The target is a copper-binding protein from Pseudomonadota.

Target sequence: MTATLKLAAALAALAIVPASSHAHHSFAMFDQQNERWIEGTVAEFQWTNPHTFIQVSVQQNGRAVVWSLEGGSPNILSRNGWRRTALQPGDKVRILLYPLRNGQPGGTFVEVHKEDGSVYYYHG

Starting nanobody, numbered sequentially along the chain: QVQLVESGGGLVQAGGSLRLSCAASGFILSNARVHWYRQAPGKEREWVAAISAGSGFTHYADSVKGRFTISRDNAKNTVYLQMNSLKPEDTAVYYCNVFQMKSLDDPLDYWGQGTQVTVSS

Structure prediction before any mutation:
């Protein structure tokens, strides 16, 4: 069982609030111990600061479910060969990700495999 | 200081077996995804196998599936590649690669120096 830590509230912050709490965004929400693969169609590639996003439409039980996959900044991704044009709406992809611990459709992407055989890696 | 040291390579006849090791220092391998890659002379480096962090899901390239097995010994902080039924086309330098995200903007990506595998026909 993974749990999203609550500790974002600035109003009630005590000095004893665990240092593992971030006010807005913590990598702890991603389950790096239980990677997953999804297959779908890119709905949007958001090449933005401070973080990038891939919105992926995945067919689940006859319905399209959008997975929101977060990555580092454009600067971080660019070091590993990514560019704003790496992904376009309509691209068919297979994605390795670390899922959200709360079970919602999302996570952080690690590898994006395109239909033409090209691969974009978070790692080098 | 993170170091990855591959070992276990050598010369072997076709049909033979070798076990490669990737031993880590300065890093706990069970916290990371570990890959084996290989590179033959004049060819691009290709992915061979992977073992995930934690629960240790394994994945293989089609060209090695059923012949190679990746595994991890957490007590020795070492990942292995057991290579059976070796073929001359398996001849390459084999590299260990370790990947772990500390945060979205701090991916850790380490490579070993490689170990040569030569399969004679």
């Amino acid at each position: 069982m993974t749990a999203t830590l609550k500790l974002a509230a600035a109003l009630a912050a005590l000095a004893i609030v665990p240092a593992s709490s971030h006010a807005h965004h913590s990598f702890a929400m991603f389950d790096q111990q239980n990677e997953r693969w999804i297959e779908g169609t890119v709905a949007e590639f958001q090449w933005t600061n401070p973080h990038t996003f891939i919105q992926v439409s995945v067919q689940q039980n006859g319905r399209a479910v959008v997975w929101s996959l977060e990555g580092g900044s454009p600067n971080i991704l660019s070091r590993n060969g990514w560019r704003r044009t790496a992904l376009q709406p309509g691209d068919k992809v297979r994605i390795l990700l670390y899922p959200l611990r709360n079970g919602q459709p999302g996570g952080t992407f690690v590898e994006v495999h395109k239909e033409d055989g090209s691969v974009y890696y978070y790692h080098g | 200081q993170v170091q990855l040291v591959e070992s276990g390579g050598g010369l072997v006849q076709a049909g033979g077996s070798l076990r490669l090791s990737c031993a880590a220092s300065g890093f706990i391998l069970s916290n990371a995804r570990v890959h084996w890659y290989r590179q033959a002379p004049g060819k691009e480096r290709e992915w061979v196998a992977a073992i995930s962090a934690g629960s240790g899901f394994t994945h293989y390239a089609d060209s090695v599936k059923g012949r190679f097995t990746i595994s991890r010994d957490n007590a020795k902080n070492t990942v292995y590649l057991q290579m059976n039924s070796l073929k001359p086309e398996d001849t390459a330098v084999y590299y260990c690669n370790v990947f772990q995200m500390k945060s979205l903007d701090d991916p850790l990506d380490y490579w070993g120096q490689g170990t040569q595998v030569t399969v004679s026909s």

All structures and binding outcomes described here were computed, not measured.

## Step 1: positions 99, 103 and 105

The binder's CDR3 took three changes, F to L at position 99, S to L at 103 and D to Q at 105, and computed binding fell sharply. In the parent sequence, F99 lay against target V110, Y122 and H123, while D105 hydrogen-bonded to target H51 and the backbone of S73. S103 only grazed target F27. The variant could not be placed reliably. Leucine may have been a poor substitute for the flat ring at 99, but the changes could not be separated.

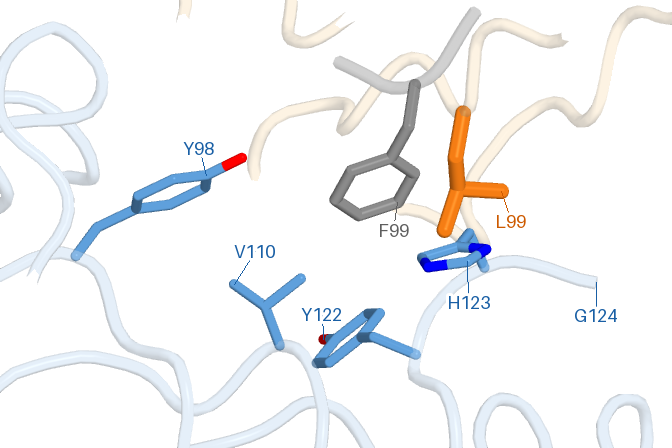
F to L at position 99, overlaid on the parent's pose near target V110, Y122 and H123, with the old side chain gray, the new one orange and target residues blue. In every panel, a dashed line is a polar contact in that particular model; the text goes by what most predictions agree on, which may be fewer bonds.

## Step 2: positions 53 and 109

With A to G at position 53 in CDR2 and D to Y at 109 in CDR3, the modelled interaction got weaker. Position 53 stayed marginal. Y109 traded the aspartate's hydrogen bond to the target's G124 backbone for packing and a hydrogen bond with H123. Binder N31 gained a bond to target Q33, but binder H35 left H123 and D105 lost its bond to target H51. The new contacts apparently did not cover those losses.

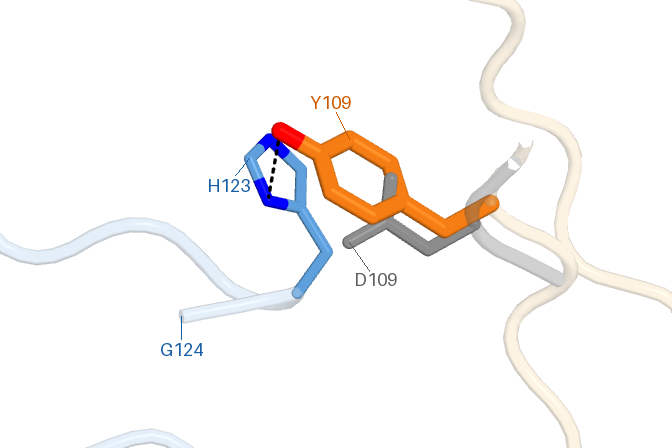
D to Y at position 109, with target H123 and G124.

## Step 3: positions 57 and 105

Changing F to D at position 57 in CDR2 and D to S at 105 sent computed binding far down, leaving no dependable pose. F57 had brushed target E35, so an aspartate there may have met charge repulsion. Serine, shorter and neutral, may also have been unable to reproduce the bonds from D105 to target H51 and S73.

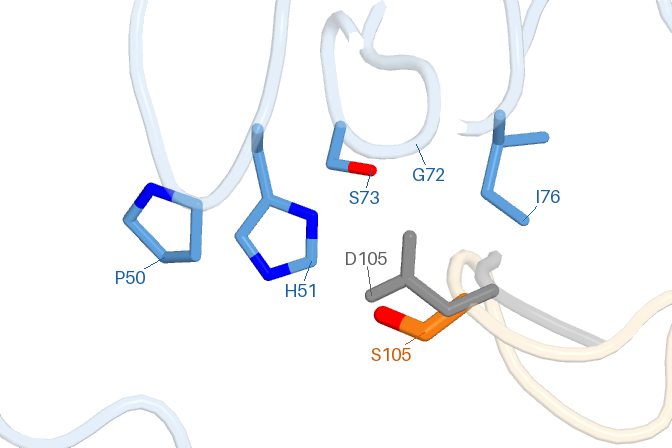
D to S at position 105, with target H51, S73 and I76.

## Step 4: positions 53 and 104

A to T at position 53 came with L to F at 104 in CDR3, and the modelled interaction became much weaker. A53 had hardly reached the target. L104, however, nestled among target F27, F30, H51, E70 and G71, with its backbone hydrogen-bonded to Y122. The model found no convincing arrangement for the variant. I suspect the rigid ring was too bulky for that pocket, though the threonine could have contributed.

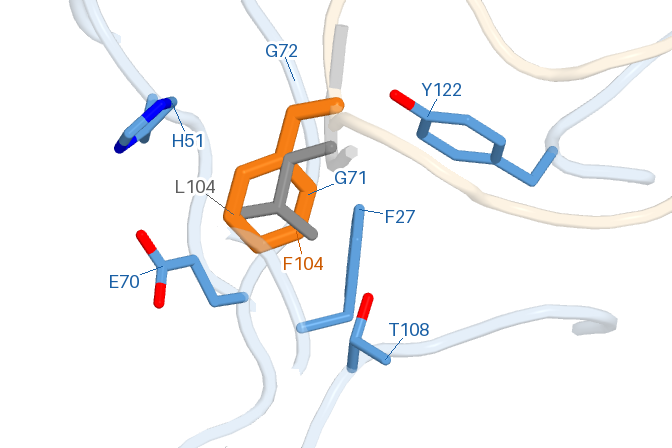
L to F at position 104, among target F27, H51, E70, G71 and Y122.

## Step 5: positions 99 and 109

Computed binding dropped steeply after F to Y at position 99 and D to T at 109. No reliable complex emerged. Tyrosine kept the ring but added a hydroxyl, which may have fitted badly against target V110, Y122 and H123. Threonine also removed the carboxylate from a residue that had bonded to the target's G124 backbone.

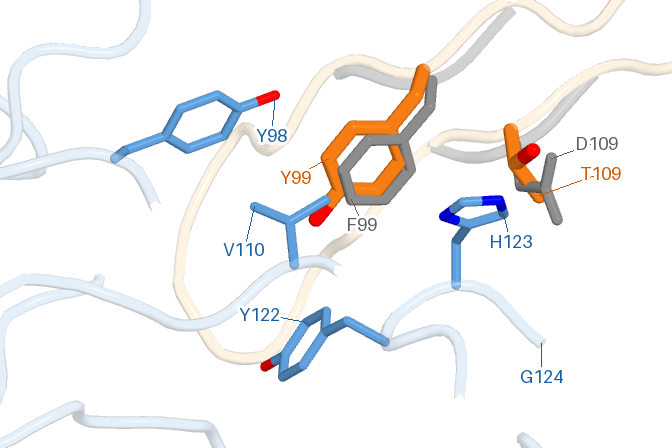
F to Y at position 99 and D to T at 109, with target V110, Y122, H123 and G124.

## Step 6: positions 59, 97 and 109

This step combined H to V at position 59 in CDR2, N to H at 97 in CDR3 and D to Y at 109, and the modelled interaction weakened. H97 gained packing and a hydrogen bond with target H123, while Y109 bonded to target N80 and leaned on H123 and G124. But valine lost the bond H59 had made to target E35, along with its packing on W37. Binder S52 also left E35, and F99 left target Y122. The losses around E35 plausibly outweighed the gains.

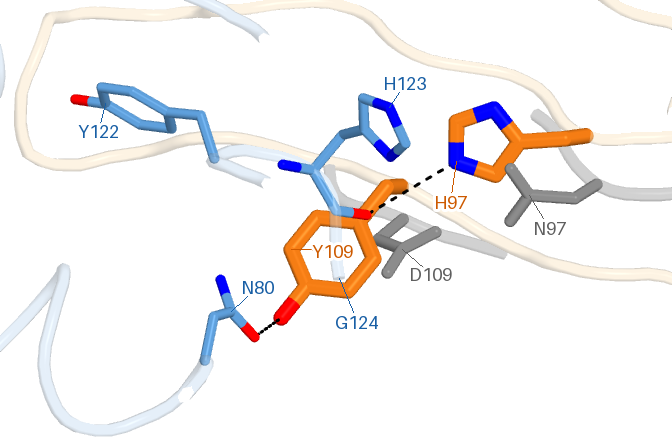
D to Y at position 109 and N to H at 97, with target N80, H123 and G124.

## Step 7: positions 52 and 99

S to Q at position 52 in CDR2, together with F to L at 99, took computed binding down a long way. The small S52 had sat against target E35, where glutamine may have been crowded. As in step 1, a variant carrying L99 could not be positioned with confidence, which cast suspicion on losing the ring without proving it responsible.

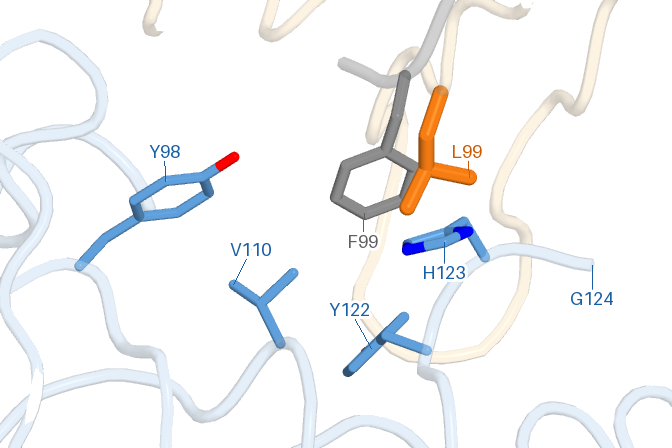
F to L at position 99, superimposed on the parent's pose beside target V110, Y122 and H123.

## Step 8: positions 57, 107 and 109

The changes were F to S at position 57, P to I at 107 in CDR3 and D to Y at 109, and computed binding went up. P107 had rested on target I76 and Y122, whereas I107 covered Y122 and H123. Y109 also packed against H123, and S57 still only brushed target E35. Binder H35 left H123 and D105 lost both hydrogen bonds, so those contacts were evidently dispensable here.

Nonpolar cover over the two target rings may have helped, but Y109 had also appeared in two weaker variants and could not take the credit alone. All three changes entered the parent sequence.

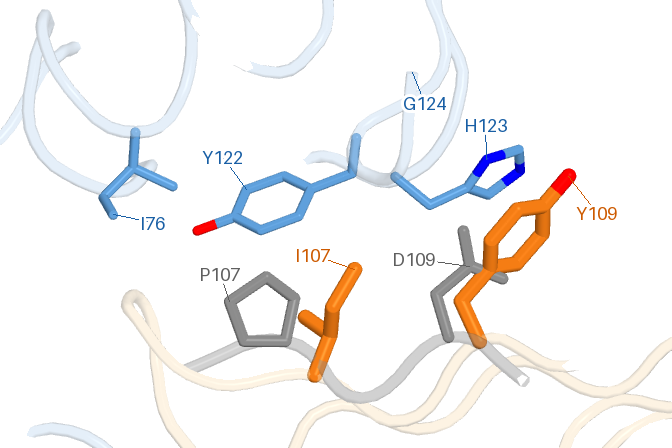
P to I at position 107 and D to Y at 109, with target I76, Y122 and H123.

## Step 9: positions 53 and 55

In CDR2, A to G at position 53 and S to G at 55 made the modelled interaction weaker. Position 53 remained at the fringe of target Q32 and Q33, but G55 lost the backbone-to-backbone hydrogen bond between S55 and Q33. Binder R33 also came off target L96. Although binder N31 and D105 picked up hydrogen bonds, the extra glycines may have loosened the loop in this background.

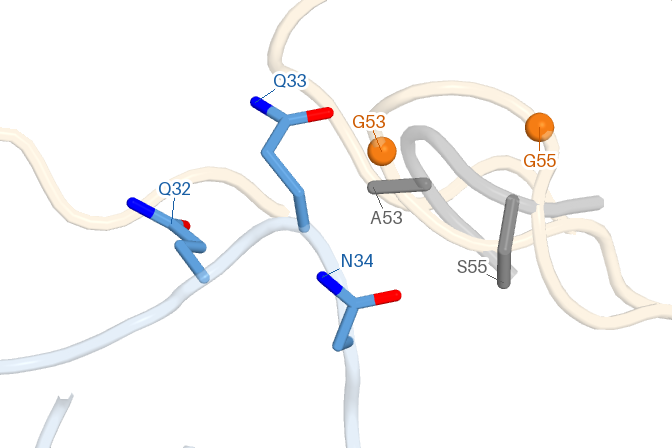
A to G at position 53 and S to G at 55, near target Q32 and Q33.

## Step 10: positions 104 and 109

L to R at position 104 was paired with Y back to D at 109. Computed binding went down heavily, and the pose became uncertain. Arginine put a long, charged side chain where leucine had lain against target F27 and F30, and nearby E70 apparently offered no rescue. The reversion also removed the ring resting on target H123. Since D109 had supported a pose in the starting design, arginine seemed the likelier cause.

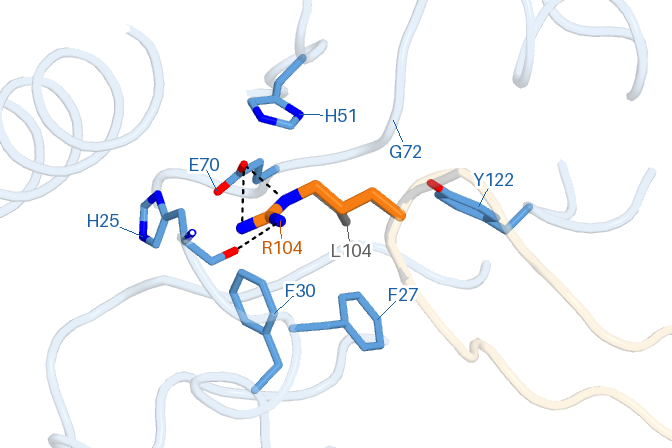
L to R at position 104, among target F27, F30, H51, E70 and Y122.

## Step 11: positions 29 and 103

After L to F at position 29 in CDR1 and S to G at 103, the modelled interaction got stronger. Neither residue's own contacts explained it: position 29 made no lasting contact, and 103 still just skimmed target F27. Instead, binder S30 and N31 gained hydrogen bonds to target Q33 and A53 packed against it, while S55 lost its bond there. F29 may have reshaped CDR1, or glycine eased the CDR3 turn. Both changes were kept.

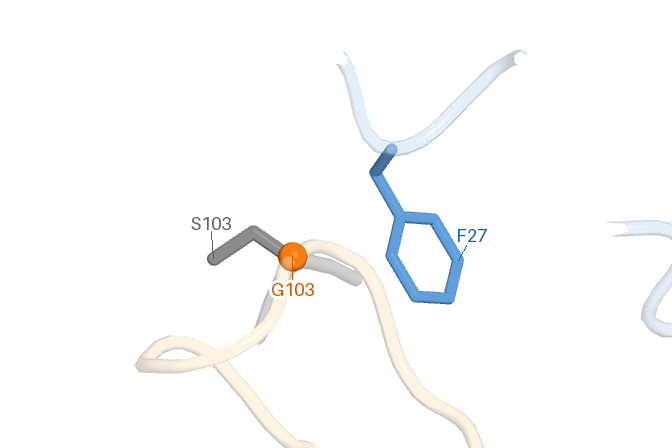
S to G at position 103, beside target F27.

## Step 12: positions 53 and 102

A to G at position 53 and K to L at 102 in CDR3 lowered computed binding greatly. G53 gave up the alanine's packing on target Q33, and binder S30 lost its backbone bond to that residue. L102 touched target F27 as lightly as lysine had, and Y109 gained contact with target G124. These small shifts did not account for so large a fall.

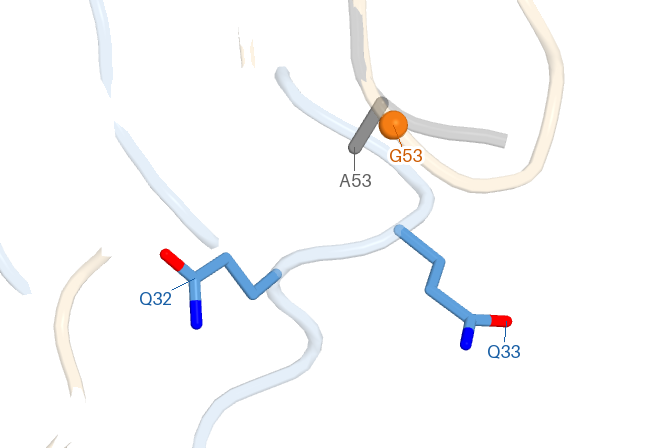
A to G at position 53, near target Q32 and Q33.

## Step 13: positions 53 and 55

A to G at position 53 and S to G at 55 were applied to the current parent sequence, and computed binding rose. G53 lost its packing on target Q33, but S55 no longer had a bond to lose. Binder S30 and G54 rearranged their hydrogen bonds to Q33, G54 now pairing backbone to backbone. S57 settled against target E35, while L104 slipped off target F30.

The same pair had lowered computed binding in step 9, so its effect depended on F29, G103 or both. Perhaps flexibility paid off once CDR1 also held Q33. Both glycines were carried forward.

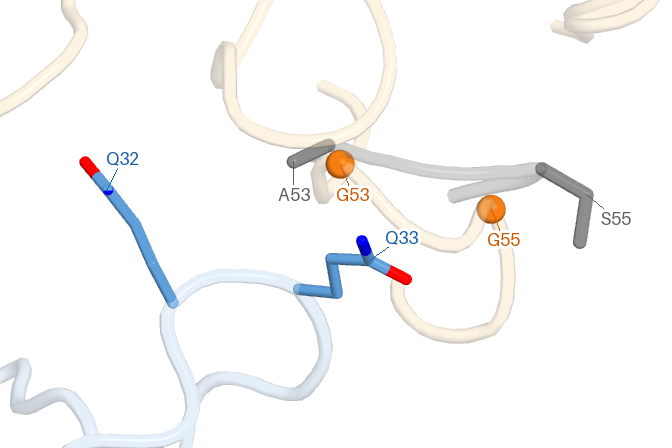
A to G at position 53 and S to G at 55, beside target Q32 and Q33.

## Step 14: positions 53, 100 and 109

With G to W at position 53, Q to D at 100 in CDR3 and Y to F at 109, the modelled interaction became far weaker. No trustworthy pose remained. Tryptophan may have crowded target Q33, which glycine had only skirted. D100 introduced a charge near target Q32, and F109 removed the hydroxyl from the ring lying on target H123. Any of these could have contributed.

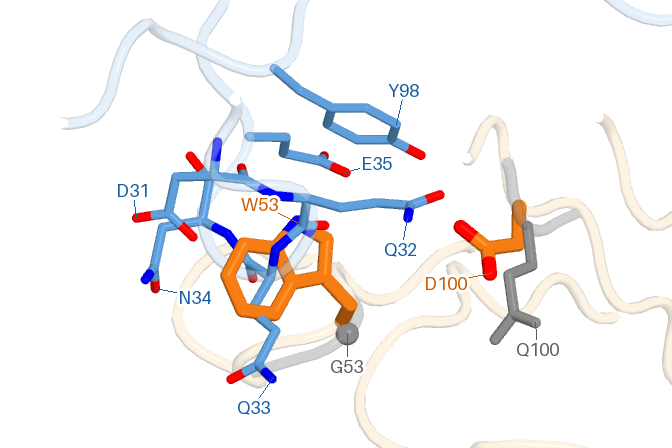
G to W at position 53 and Q to D at 100, laid over the parent's pose near target Q32, Q33 and E35.

## Step 15: positions 52, 99 and 101

Computed binding plunged with S to R at position 52, F to I at 99 and M to H at 101 in CDR3. The variant had no well-defined placement. M101 had stretched across target F27, Y98, T108 and Y122, a largely aromatic surface that the shorter, more polar histidine probably suited less. I99 lacked the ring that covered the adjoining patch. Arginine might have paired with target E35, but may have been too large for the serine's space.

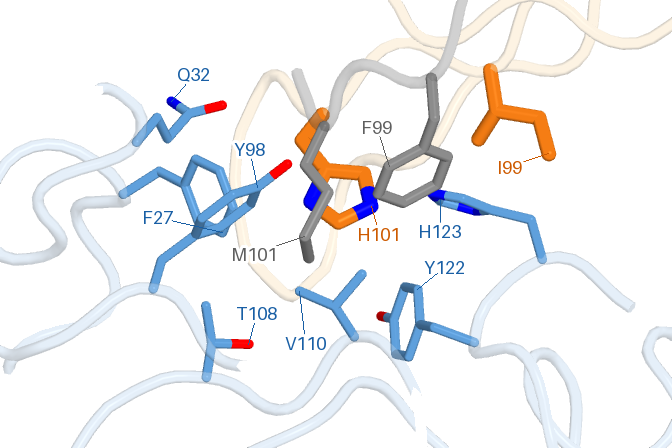
M to H at position 101 and F to I at 99, with target F27, Y98, V110, Y122 and H123.

## What the predictions favor

The best design came from step 13, and its modelled interaction was far stronger than the starting nanobody's. It carried F29, G53, G55, S57, G103, I107 and Y109.

Its sequence: QVQLVESGGGLVQAGGSLRLSCAASGFIFSNARVHWYRQAPGKEREWVAAISGGGGSTHYADSVKGRFTISRDNAKNTVYLQMNSLKPEDTAVYYCNVFQMKGLDDILYYWGQGTQVTVSS

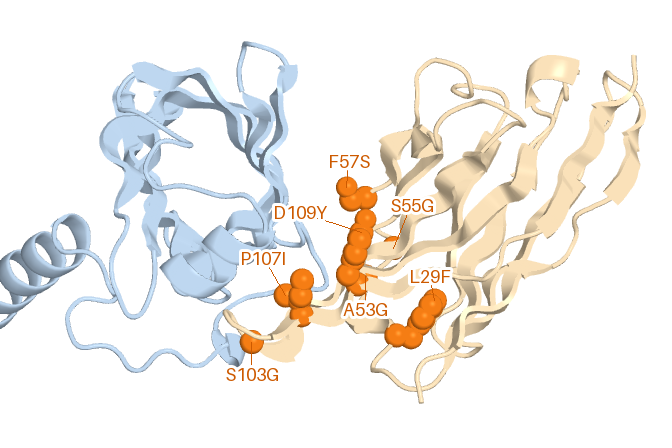
The final complex, with the target pale blue, the binder pale orange and side chains that differ from the start as orange spheres.

The predictions favor a hydrophobic CDR3 on the target's aromatic surface. That means phenylalanine at binder position 99 against target Y98, V110, Y122 and H123, flexible methionine at 101, and leucine at 104 beside target F27 and H51. Binder I107 and Y109 extend the cover around target H123.

At the polar edge, they favor binder R33 forming salt bridges with target E35 and E111, and S57 and H59 hydrogen-bonding to E35. Binder S30, N31 and the G54 backbone hold target Q33, with small residues at 52 to 55, although glycines at 53 and 55 helped in only one background.

They argue against replacing binder F99, M101, H59 or D105, putting bulk or charge at 104, and enlarging 52 or 53. Each of those changes came with others, so these cautions are inferred from combinations.